Edits to a nanobody modelled against a Sphingopyxis surface-adhesin protein E-like domain

The starting design was a nanobody (VHH) that settled into no well-defined position on its target, the surface-adhesin protein E-like domain-containing protein of Sphingopyxis sp. QXT-31. All structures and binding outcomes described here were computed from models of the complex, and none was measured.

Target sequence, possibly one domain of the protein: MRAMMGMLAIAGAFGMAVPAMAQDWTFVTESDAGSVHYYDSASLKRSGGKVTFWSREDARNADVEDDYPLVSDALEEIDCAADKLRLIEIVDRDDQYQEVERFDFRSEVVWNAIAPNTVAASKRSAVCK

Starting binder sequence: QVQLVESGGGSVQAGGSLRLSCAASGYISSRHRIAWFRQAPGKGDERVAVISPSSGKTNYADSVKGRFTISQDNAKNTVYLQMNSLKPEDTALYYCASFIVFLGIEFEFNWGQGTQVTVSS

Here is the predicted structure of the unmutated complex.
Amino acid sequence: MRAMMGMLAIAGAFGMAVPAMAQDWTFVTESDAGSVHYYDSASLKRSGGKVTFWSREDARNADVEDDYPLVSDALEEIDCAADKLRLIEIVDRDDQYQEVERFDFRSEVVWNAIAPNTVAASKRSAVCK
Amino acid sequence: QVQLVESGGGSVQAGGSLRLSCAASGYISSRHRIAWFRQAPGKGDERVAVISPSSGKTNYADSVKGRFTISQDNAKNTVYLQMNSLKPEDTALYYCASFIVFLGIEFEFNWGQGTQVTVSS
Repeated sequence: MRAMMGMLAIAGAFGMAVPAMAQDWTFVTESDAGSVHYYDSASLKRSGGKVTFWSREDARNADVEDDYPLVSDALEEIDCAADKLRLIEIVDRDDQYQEVERFDFRSEVVWNAIAPNTVAASKRSAVCK
Repeated sequence: QVQLVESGGGSVQAGGSLRLSCAASGYISSRHRIAWFRQAPGKGDERVAVISPSSGKTNYADSVKGRFTISQDNAKNTVYLQMNSLKPEDTALYYCASFIVFLGIEFEFNWGQGTQVTVSS
């Protein structure tokens, strides 16, 4: 009998501690291509001017490539003072929200500046404060 | 972790052809892209071709469009660069890279060692 999520096993401890029923997806914005972006307000953790949270992109009705993930969840960290974002983890999902693929970036920390008028800027506005 | 090994470089006369190979090992996801770059003596890096392994979609630099073709053999996890109608200005170290894309950001780059292409007039 196989585990429902028997894909890549590189996950941090948080991924196993937060079951789906704790989620609270709050709308952030819609991209020009038609992807709808949310953050999970129940997942917010604040520490030292930084905030971590799960975000979701729903691309099911978007004008994107055929191989673009239907739904993607990302664990993000924003440094609100430095105005920078990093990705900790991405989970790509099918249209029934089942995990198809997972990426773990904990071994390589890369901070990216948040450009104005981007989805990242909308997320920063939503979660910083 | 994706590891990349290039082969197929060498010397050729102008007008000739070469095919480069980029053998990938490790997991290639739907978010991965594989690209060929080149660095000519005294010049910066140029991305010459990109392929999405999952969709097969490709993109080319204007300098090589119509002469170079990027392709793949998914059964072998290998990406190719067919270079036709070669010119002396195509002389460069050619190397492949993999990276992933999220929100238009390219990250988690893995670089091959490169293979030299020399085109004599």

Residues were numbered sequentially along each chain, without an antibody numbering scheme. Each mutant was built on the best design so far, called the parent, and compared with it. Edits always refer to the binder.

The first mutant combined Y27A in CDR1, S52G in CDR2 and I105T in CDR3, and the predicted call was no change in binding. All three edits made a side chain smaller, and none of the new residues kept up a contact with the target. The starting design remained the parent.

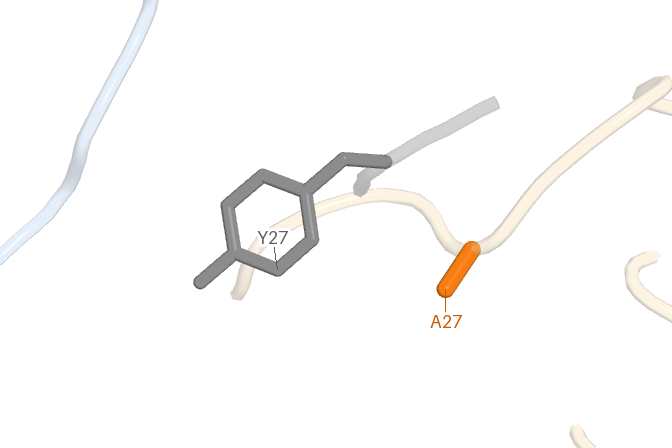
Y27A, with the old binder laid onto the new pose and no target residue near enough to draw; close-ups show the old side chain in gray, the new one in orange and target residues in blue. Throughout, dashed lines are the polar contacts of just the one model drawn; only those that persist from model to model count as bonds in the text.

For S54R in CDR2, the computed effect on binding was essentially null. The arginine only grazed target D67, in a loop. Although the charges were complementary, so slight an encounter was apparently too little to matter, and the edit was not kept.

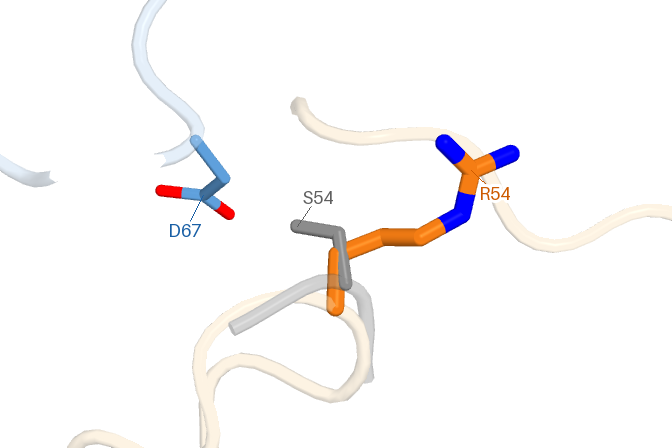
S54R, shown with target D67.

I105L in CDR3 left the binder's modelled grip about as it was. Exchanging isoleucine for its isomer changed the branching but preserved size and hydrophobicity. The binder still had no settled position, and the parent stood.

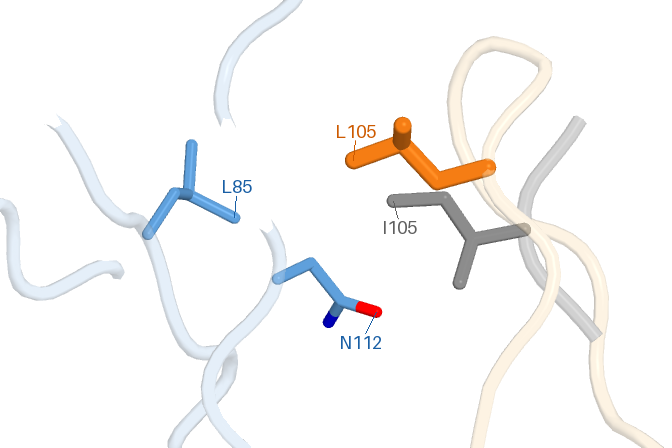
I105L, shown with target L85 and N112.

With S29H in CDR1, the binder was expected to bind about as tightly as before. Histidine offered a ring that could pack or hydrogen bond, but the placement remained too uncertain to assign it a partner. The edit was dropped.

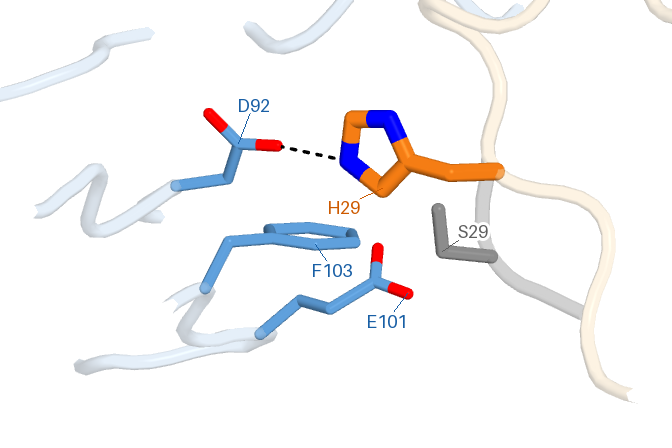
S29H, shown with target D92, E101 and F103.

When S54I was modelled, it appeared to leave binding unaffected. The complex again lacked a reliable arrangement. Neither a positive nor a hydrophobic side chain had improved on serine at this CDR2 position, so serine stayed.

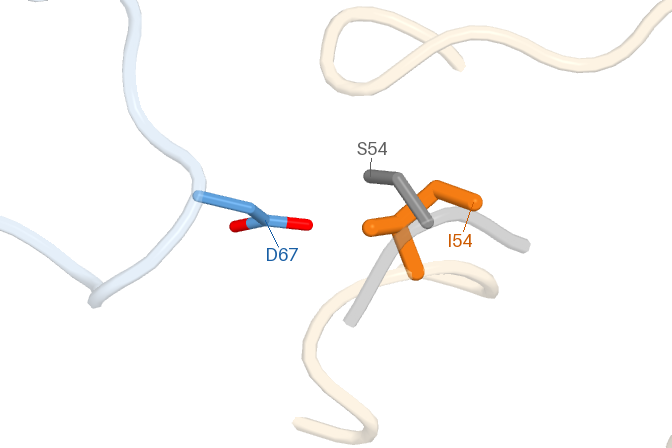
S54I, shown with target D67.

S30A in CDR1 probably made no real difference to predicted affinity. It removed only a hydroxyl group, and with the binding mode still unresolved, no interaction could be said to have been lost or gained. It was not carried forward.

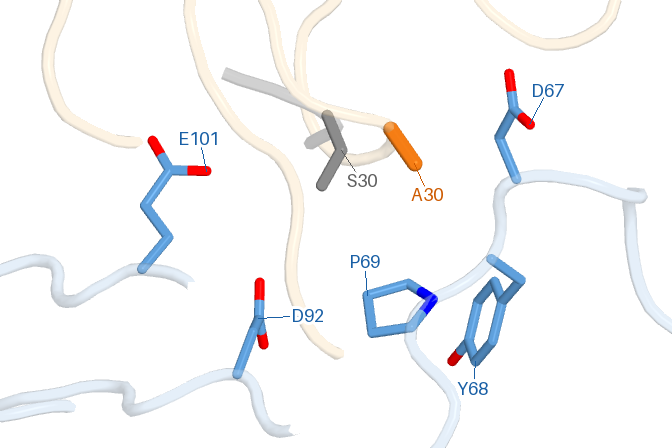
S30A, shown with target D67, Y68, P69, D92 and E101.

For R31V, also in CDR1, the prediction was reduced binding. Neither parent nor mutant docked convincingly, so contacts could not explain the decline. The long, positive side chain may have suited a target rich in acidic residues better than a short hydrophobic one did. R31 was retained.

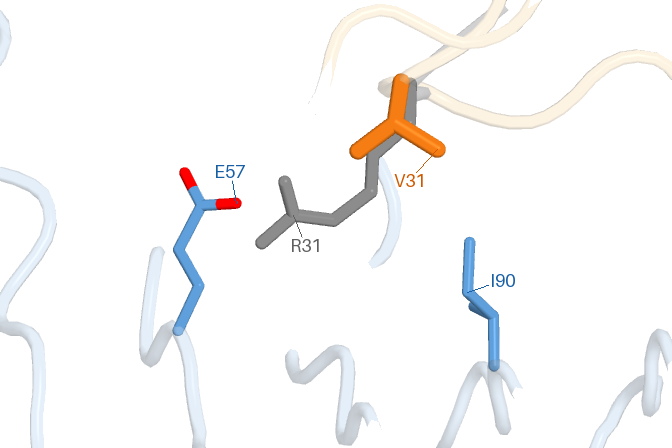
R31V, with the old binder laid onto the new pose, shown with target E57 and I90.

The joint effect of S54T and S55Y in CDR2 and I105T in CDR3 was computed to be neutral. Extra bulk in CDR2 and a more polar residue in CDR3 still gave no definite placement on the target. None of the three edits was kept.

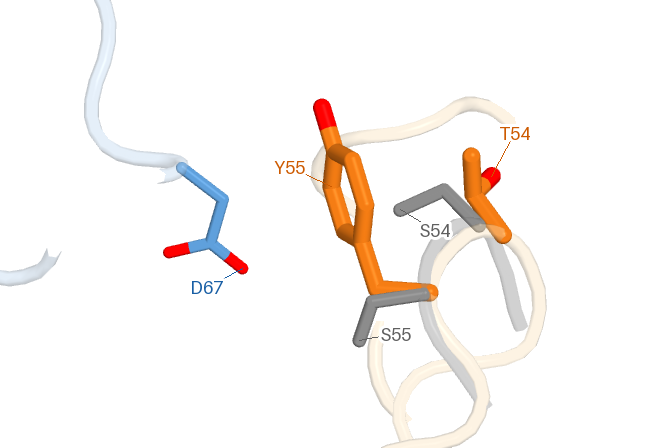
S55Y and S54T, with the old binder laid onto the new pose, shown with target D67.

H32Y in CDR1 tightened the modelled grip greatly. The binder now took up a defined position, with the tyrosine brushing target F103 and F105. Such light contact did not by itself explain so large a gain; the larger ring may have helped the binder's loops adopt a shape that fitted the target. In this arrangement, binder R31 lay against target D92, and CDR3 spanned the target's strands and helix, with binder F102 on target E76 and binder L103 on target V119, A120 and K123. This mutant became the parent.

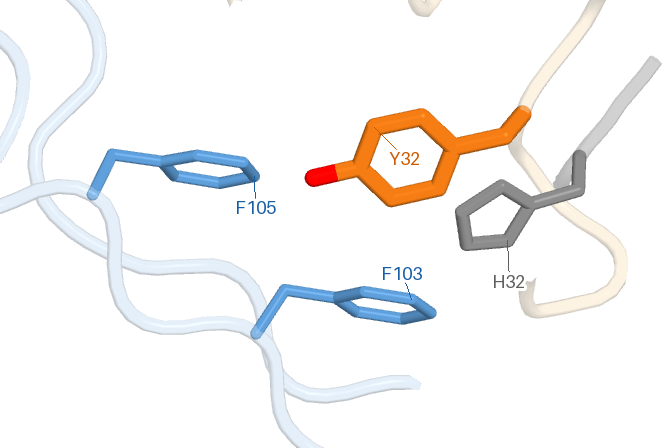
H32Y, shown with target F103 and F105.

With Y27F and S29D in CDR1 and L103Y in CDR3, the binder was expected to bind far less tightly. Binder position 27 lost its faint contact with target E101, while D29 rested on target F103 as the serine had. Binder Y103 kept the leucine's packing on target V119 and K123, gave up A120, reached H37 and E76, and hydrogen bonded to target S55, E76 and K123.

Elsewhere, binder R33 gained a salt bridge to target E65 and binder F107 met target L85. However, binder K57 lost its salt bridge to E65, and binder R31 and F102 lost their packing on target D92 and E76, respectively. The tyrosine may have crowded F102, making its new bonds at the expense of existing contacts, but no edit could be blamed individually. All three were discarded.

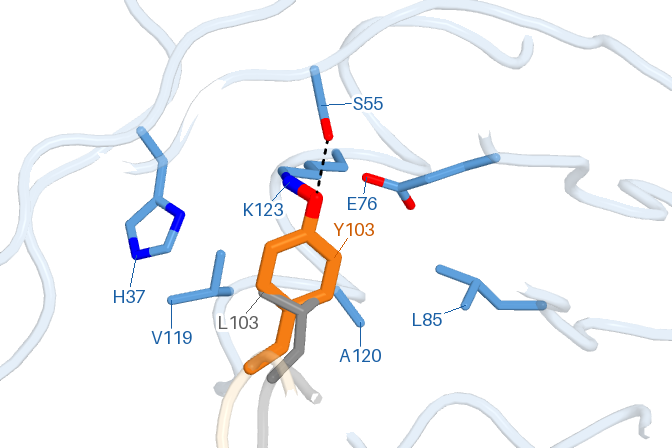
L103Y, shown with target H37, S55, E76, L85, V119, A120 and K123.

Modelling F107V in CDR3 indicated severely impaired binding. The phenylalanine had lain across target R86, L87, V110 and N112, and with valine the binder no longer held a defined position at all. In this parent, the broad ring seemed to supply an anchor that a small branched side chain could not. The parent was unchanged.

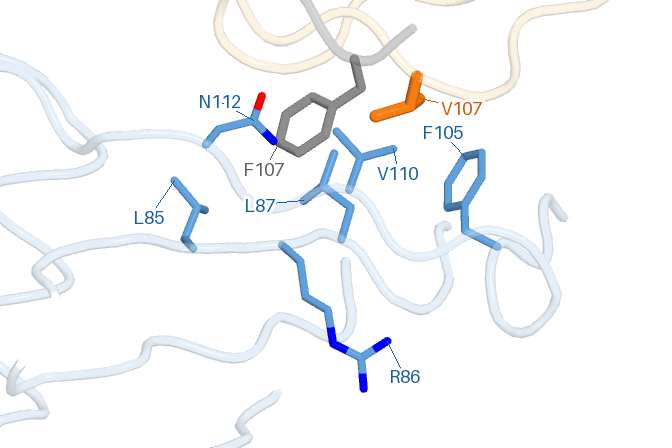
F107V, shown with target L85, R86, L87, F105, V110 and N112.

Together, L103E, F107V and E108N, all in CDR3, gave a probable gain in predicted affinity. Where leucine had offered only packing against the helix, binder E103 formed a salt bridge with target K123 and packed on H37 and V119, although it also came close to the like charge of target E76. Binder V107 retained only target N112 from the phenylalanine's footprint. At binder position 108, the glutamate had merely skimmed target V110, whereas the asparagine packed on it and hydrogen bonded to target N112, including through the backbone.

CDR1 adjusted as well. Binder R31 gained packing on target F105, and binder Y32 packed on and hydrogen bonded to target E108. Binder S29 left target F103, binder R31 lost a hydrogen bond to target S72, and binder I105 left target N112. Since F107V alone had been very damaging, the new polar interactions plausibly compensated for the missing ring. All three edits passed into the new parent.

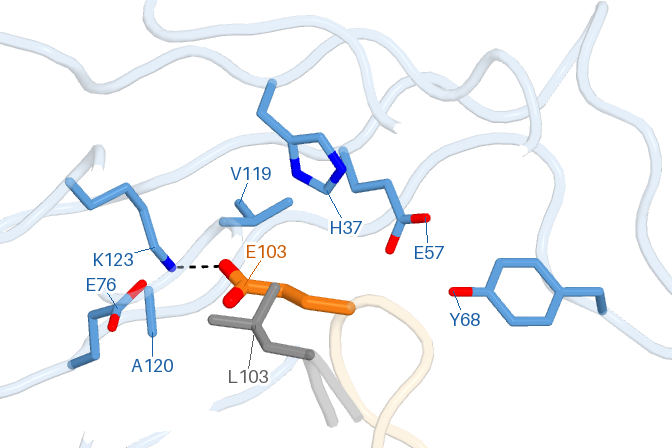
L103E, shown with target H37, E57, Y68, E76, V119, A120 and K123.

For the reversion N108E, the predicted call was a sharp reduction in binding. The hydrogen bonds to target N112 disappeared, the glutamate only just reached target V110 and N112, and the binder shifted. Binder S29 and R31 recovered their earlier contacts with target F103 and S72, but packing was lost between binder R31 and target F105 and between binder Y32 and target E108, as was the salt bridge from binder R33 to target E65.

This mutant isolated binder N108 as an important part of the preceding gain. Its short, neutral amide can both donate and accept hydrogen bonds, which probably suited this target loop better than a longer carboxylate did. The asparagine was kept.

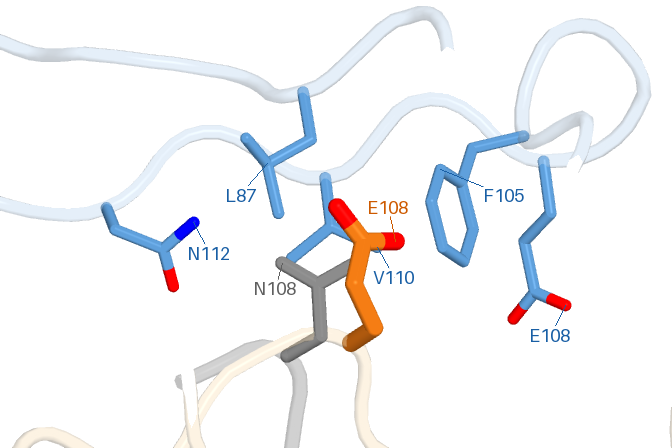
Binder N108E, shown with target L87, F105, E108, V110 and N112.

R31Y in CDR1, S55G in CDR2 and E103N in CDR3 had a strongly unfavorable computed effect. Binder Y31 still packed on target I90 and F103 but lacked the arginine's contact with F105 and its salt bridge to D92. Binder G55 gave up the serine's hydrogen bond and packing with target D67. Binder N103 stayed on target V119, lost H37, and replaced the salt bridge to K123 with a hydrogen bond. Relief from the nearby charge of target E76 apparently did not offset these losses, whose separate costs were unknown. The parent was retained.

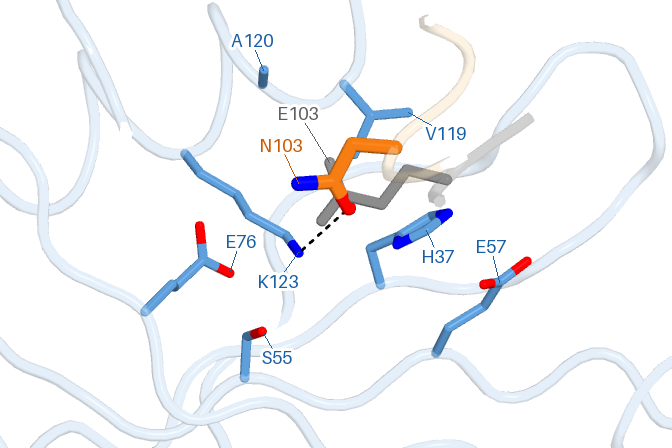
E103N, shown with target H37, S55, E57, E76, V119, A120 and K123.

F109I in CDR3 strengthened the predicted hold on the target. Neither side chain made a lasting target contact, and the new interaction arose elsewhere, with framework Q1 of the binder packing on target V110. The benefit was presumably indirect, perhaps because the smaller residue let the base of CDR3 and the N terminus settle differently. The mutant became the parent.

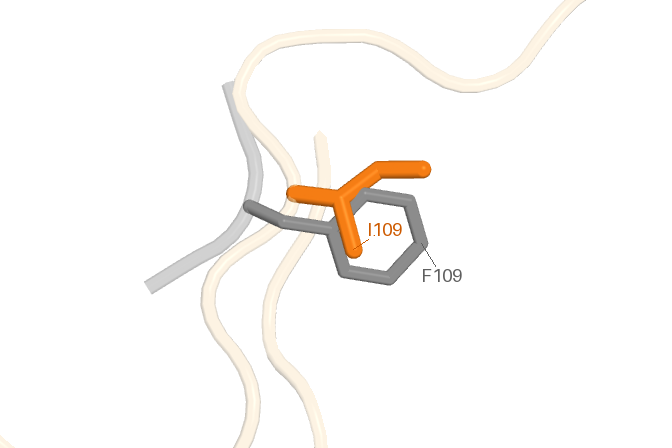
F109I, with no target residue near enough to draw.

With Y32R in CDR1, the binder was expected to bind much more weakly. The tyrosine's packing and hydrogen bond with target E108 gave way to a salt bridge. Binder S55 gained packing on target D67, but binder Q1 came off target V110 and binder R31 came off target F105. As tyrosine had now outperformed both histidine and arginine, the position seemed to need its particular ring shape and hydroxyl more than a complementary charge. Y32 stayed.

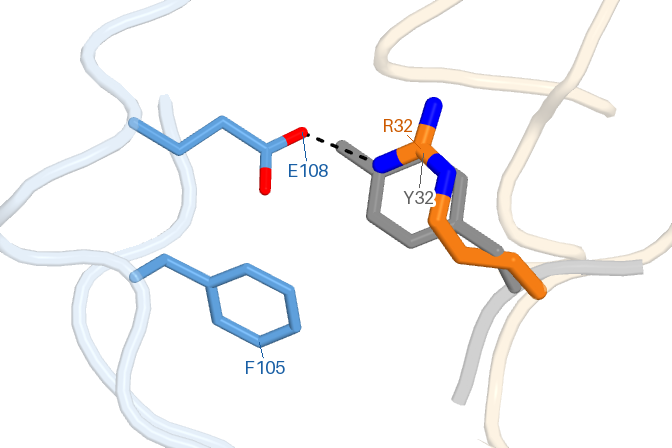
Y32R, shown with target F105 and E108.

In the model, N59Y in CDR2 appeared to have little effect on binding. The asparagine had only brushed target E65, while the tyrosine packed on it and hydrogen bonded to target D67. These added contacts brought no evident benefit, possibly because exposed acidic side chains are already well satisfied by water. The edit was not adopted.

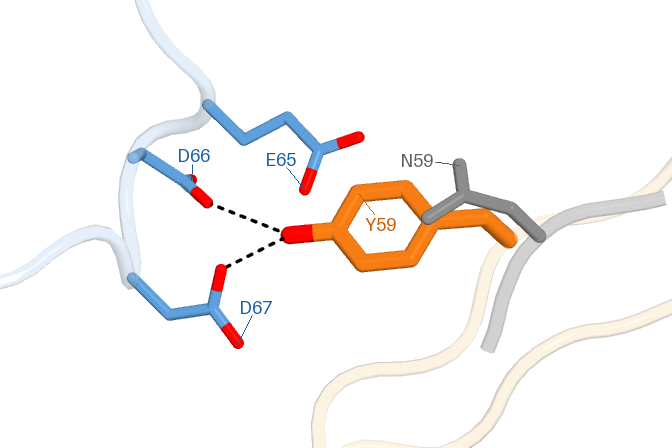
N59Y, shown with target E65, D66 and D67.

F102I in CDR3 probably cost a great deal of affinity, as modelled. The phenylalanine had packed on target A74, E76 and L87, on the face of the strands. Isoleucine lost those contacts and met target I90 instead, and binder S55 lost its hydrogen bond to target D67. Hydrophobicity alone thus seemed insufficient, and the reach and flat surface of the ring were likely what filled this site. F102 was retained.

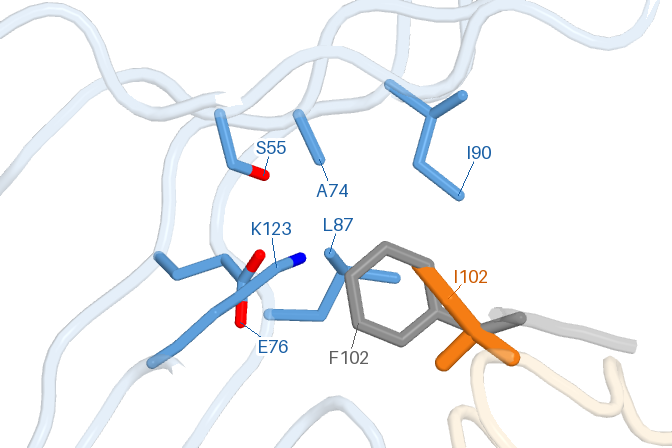
F102I, shown with target S55, A74, E76, L87, I90 and K123.

The best design overall carried H32Y, L103E, F107V, E108N and F109I. It had a confidently modelled interface and was predicted to bind far better than the starting design.

Final binder sequence: QVQLVESGGGSVQAGGSLRLSCAASGYISSRYRIAWFRQAPGKGDERVAVISPSSGKTNYADSVKGRFTISQDNAKNTVYLQMNSLKPEDTALYYCASFIVFEGIEVNINWGQGTQVTVSS

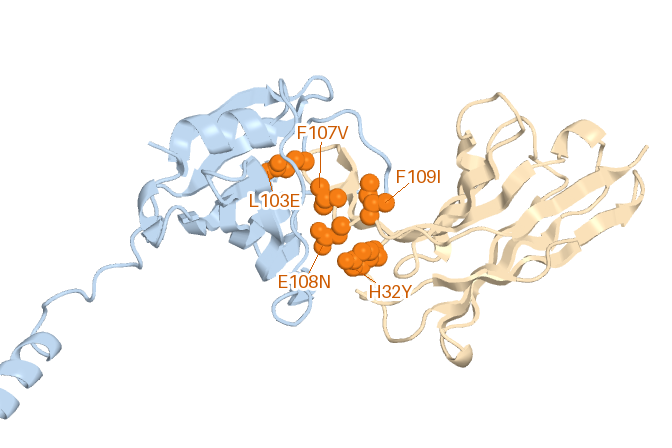
The whole final complex, with the target in pale blue, the binder in pale orange and the side chains that differ from the start as orange spheres.

For this target, the predictions favored hydrophobic packing on the strands, bordered by well-placed polar groups. Single edits most clearly supported an aromatic ring at binder 102 against target A74, E76 and L87, a tyrosine at binder 32 against target E108, and an asparagine at binder 108 bonded to target N112. They also favored isoleucine over phenylalanine at binder 109, away from direct contact, and arginine over valine at binder 31, where it ultimately paired with target D92 and packed on I90, F103 and F105. Binder E103 paired with target K123, though its contribution was never isolated. In the final model, binder R33, S52, S55 and K57 met the acidic target loop of E65 to D67 with positive charges and hydroxyls, while binder I100 packed on target L87 and F105, and binder V101 on target Y68.

The predictions argued against isoleucine at binder 102, arginine at 32, glutamate at 108, and shrinking F107 without compensating contacts nearby. They also gave no reason to add interactions for their own sake, since a new salt bridge or hydrogen bond could accompany unchanged or much weaker modelled binding, the latter when established packing was lost.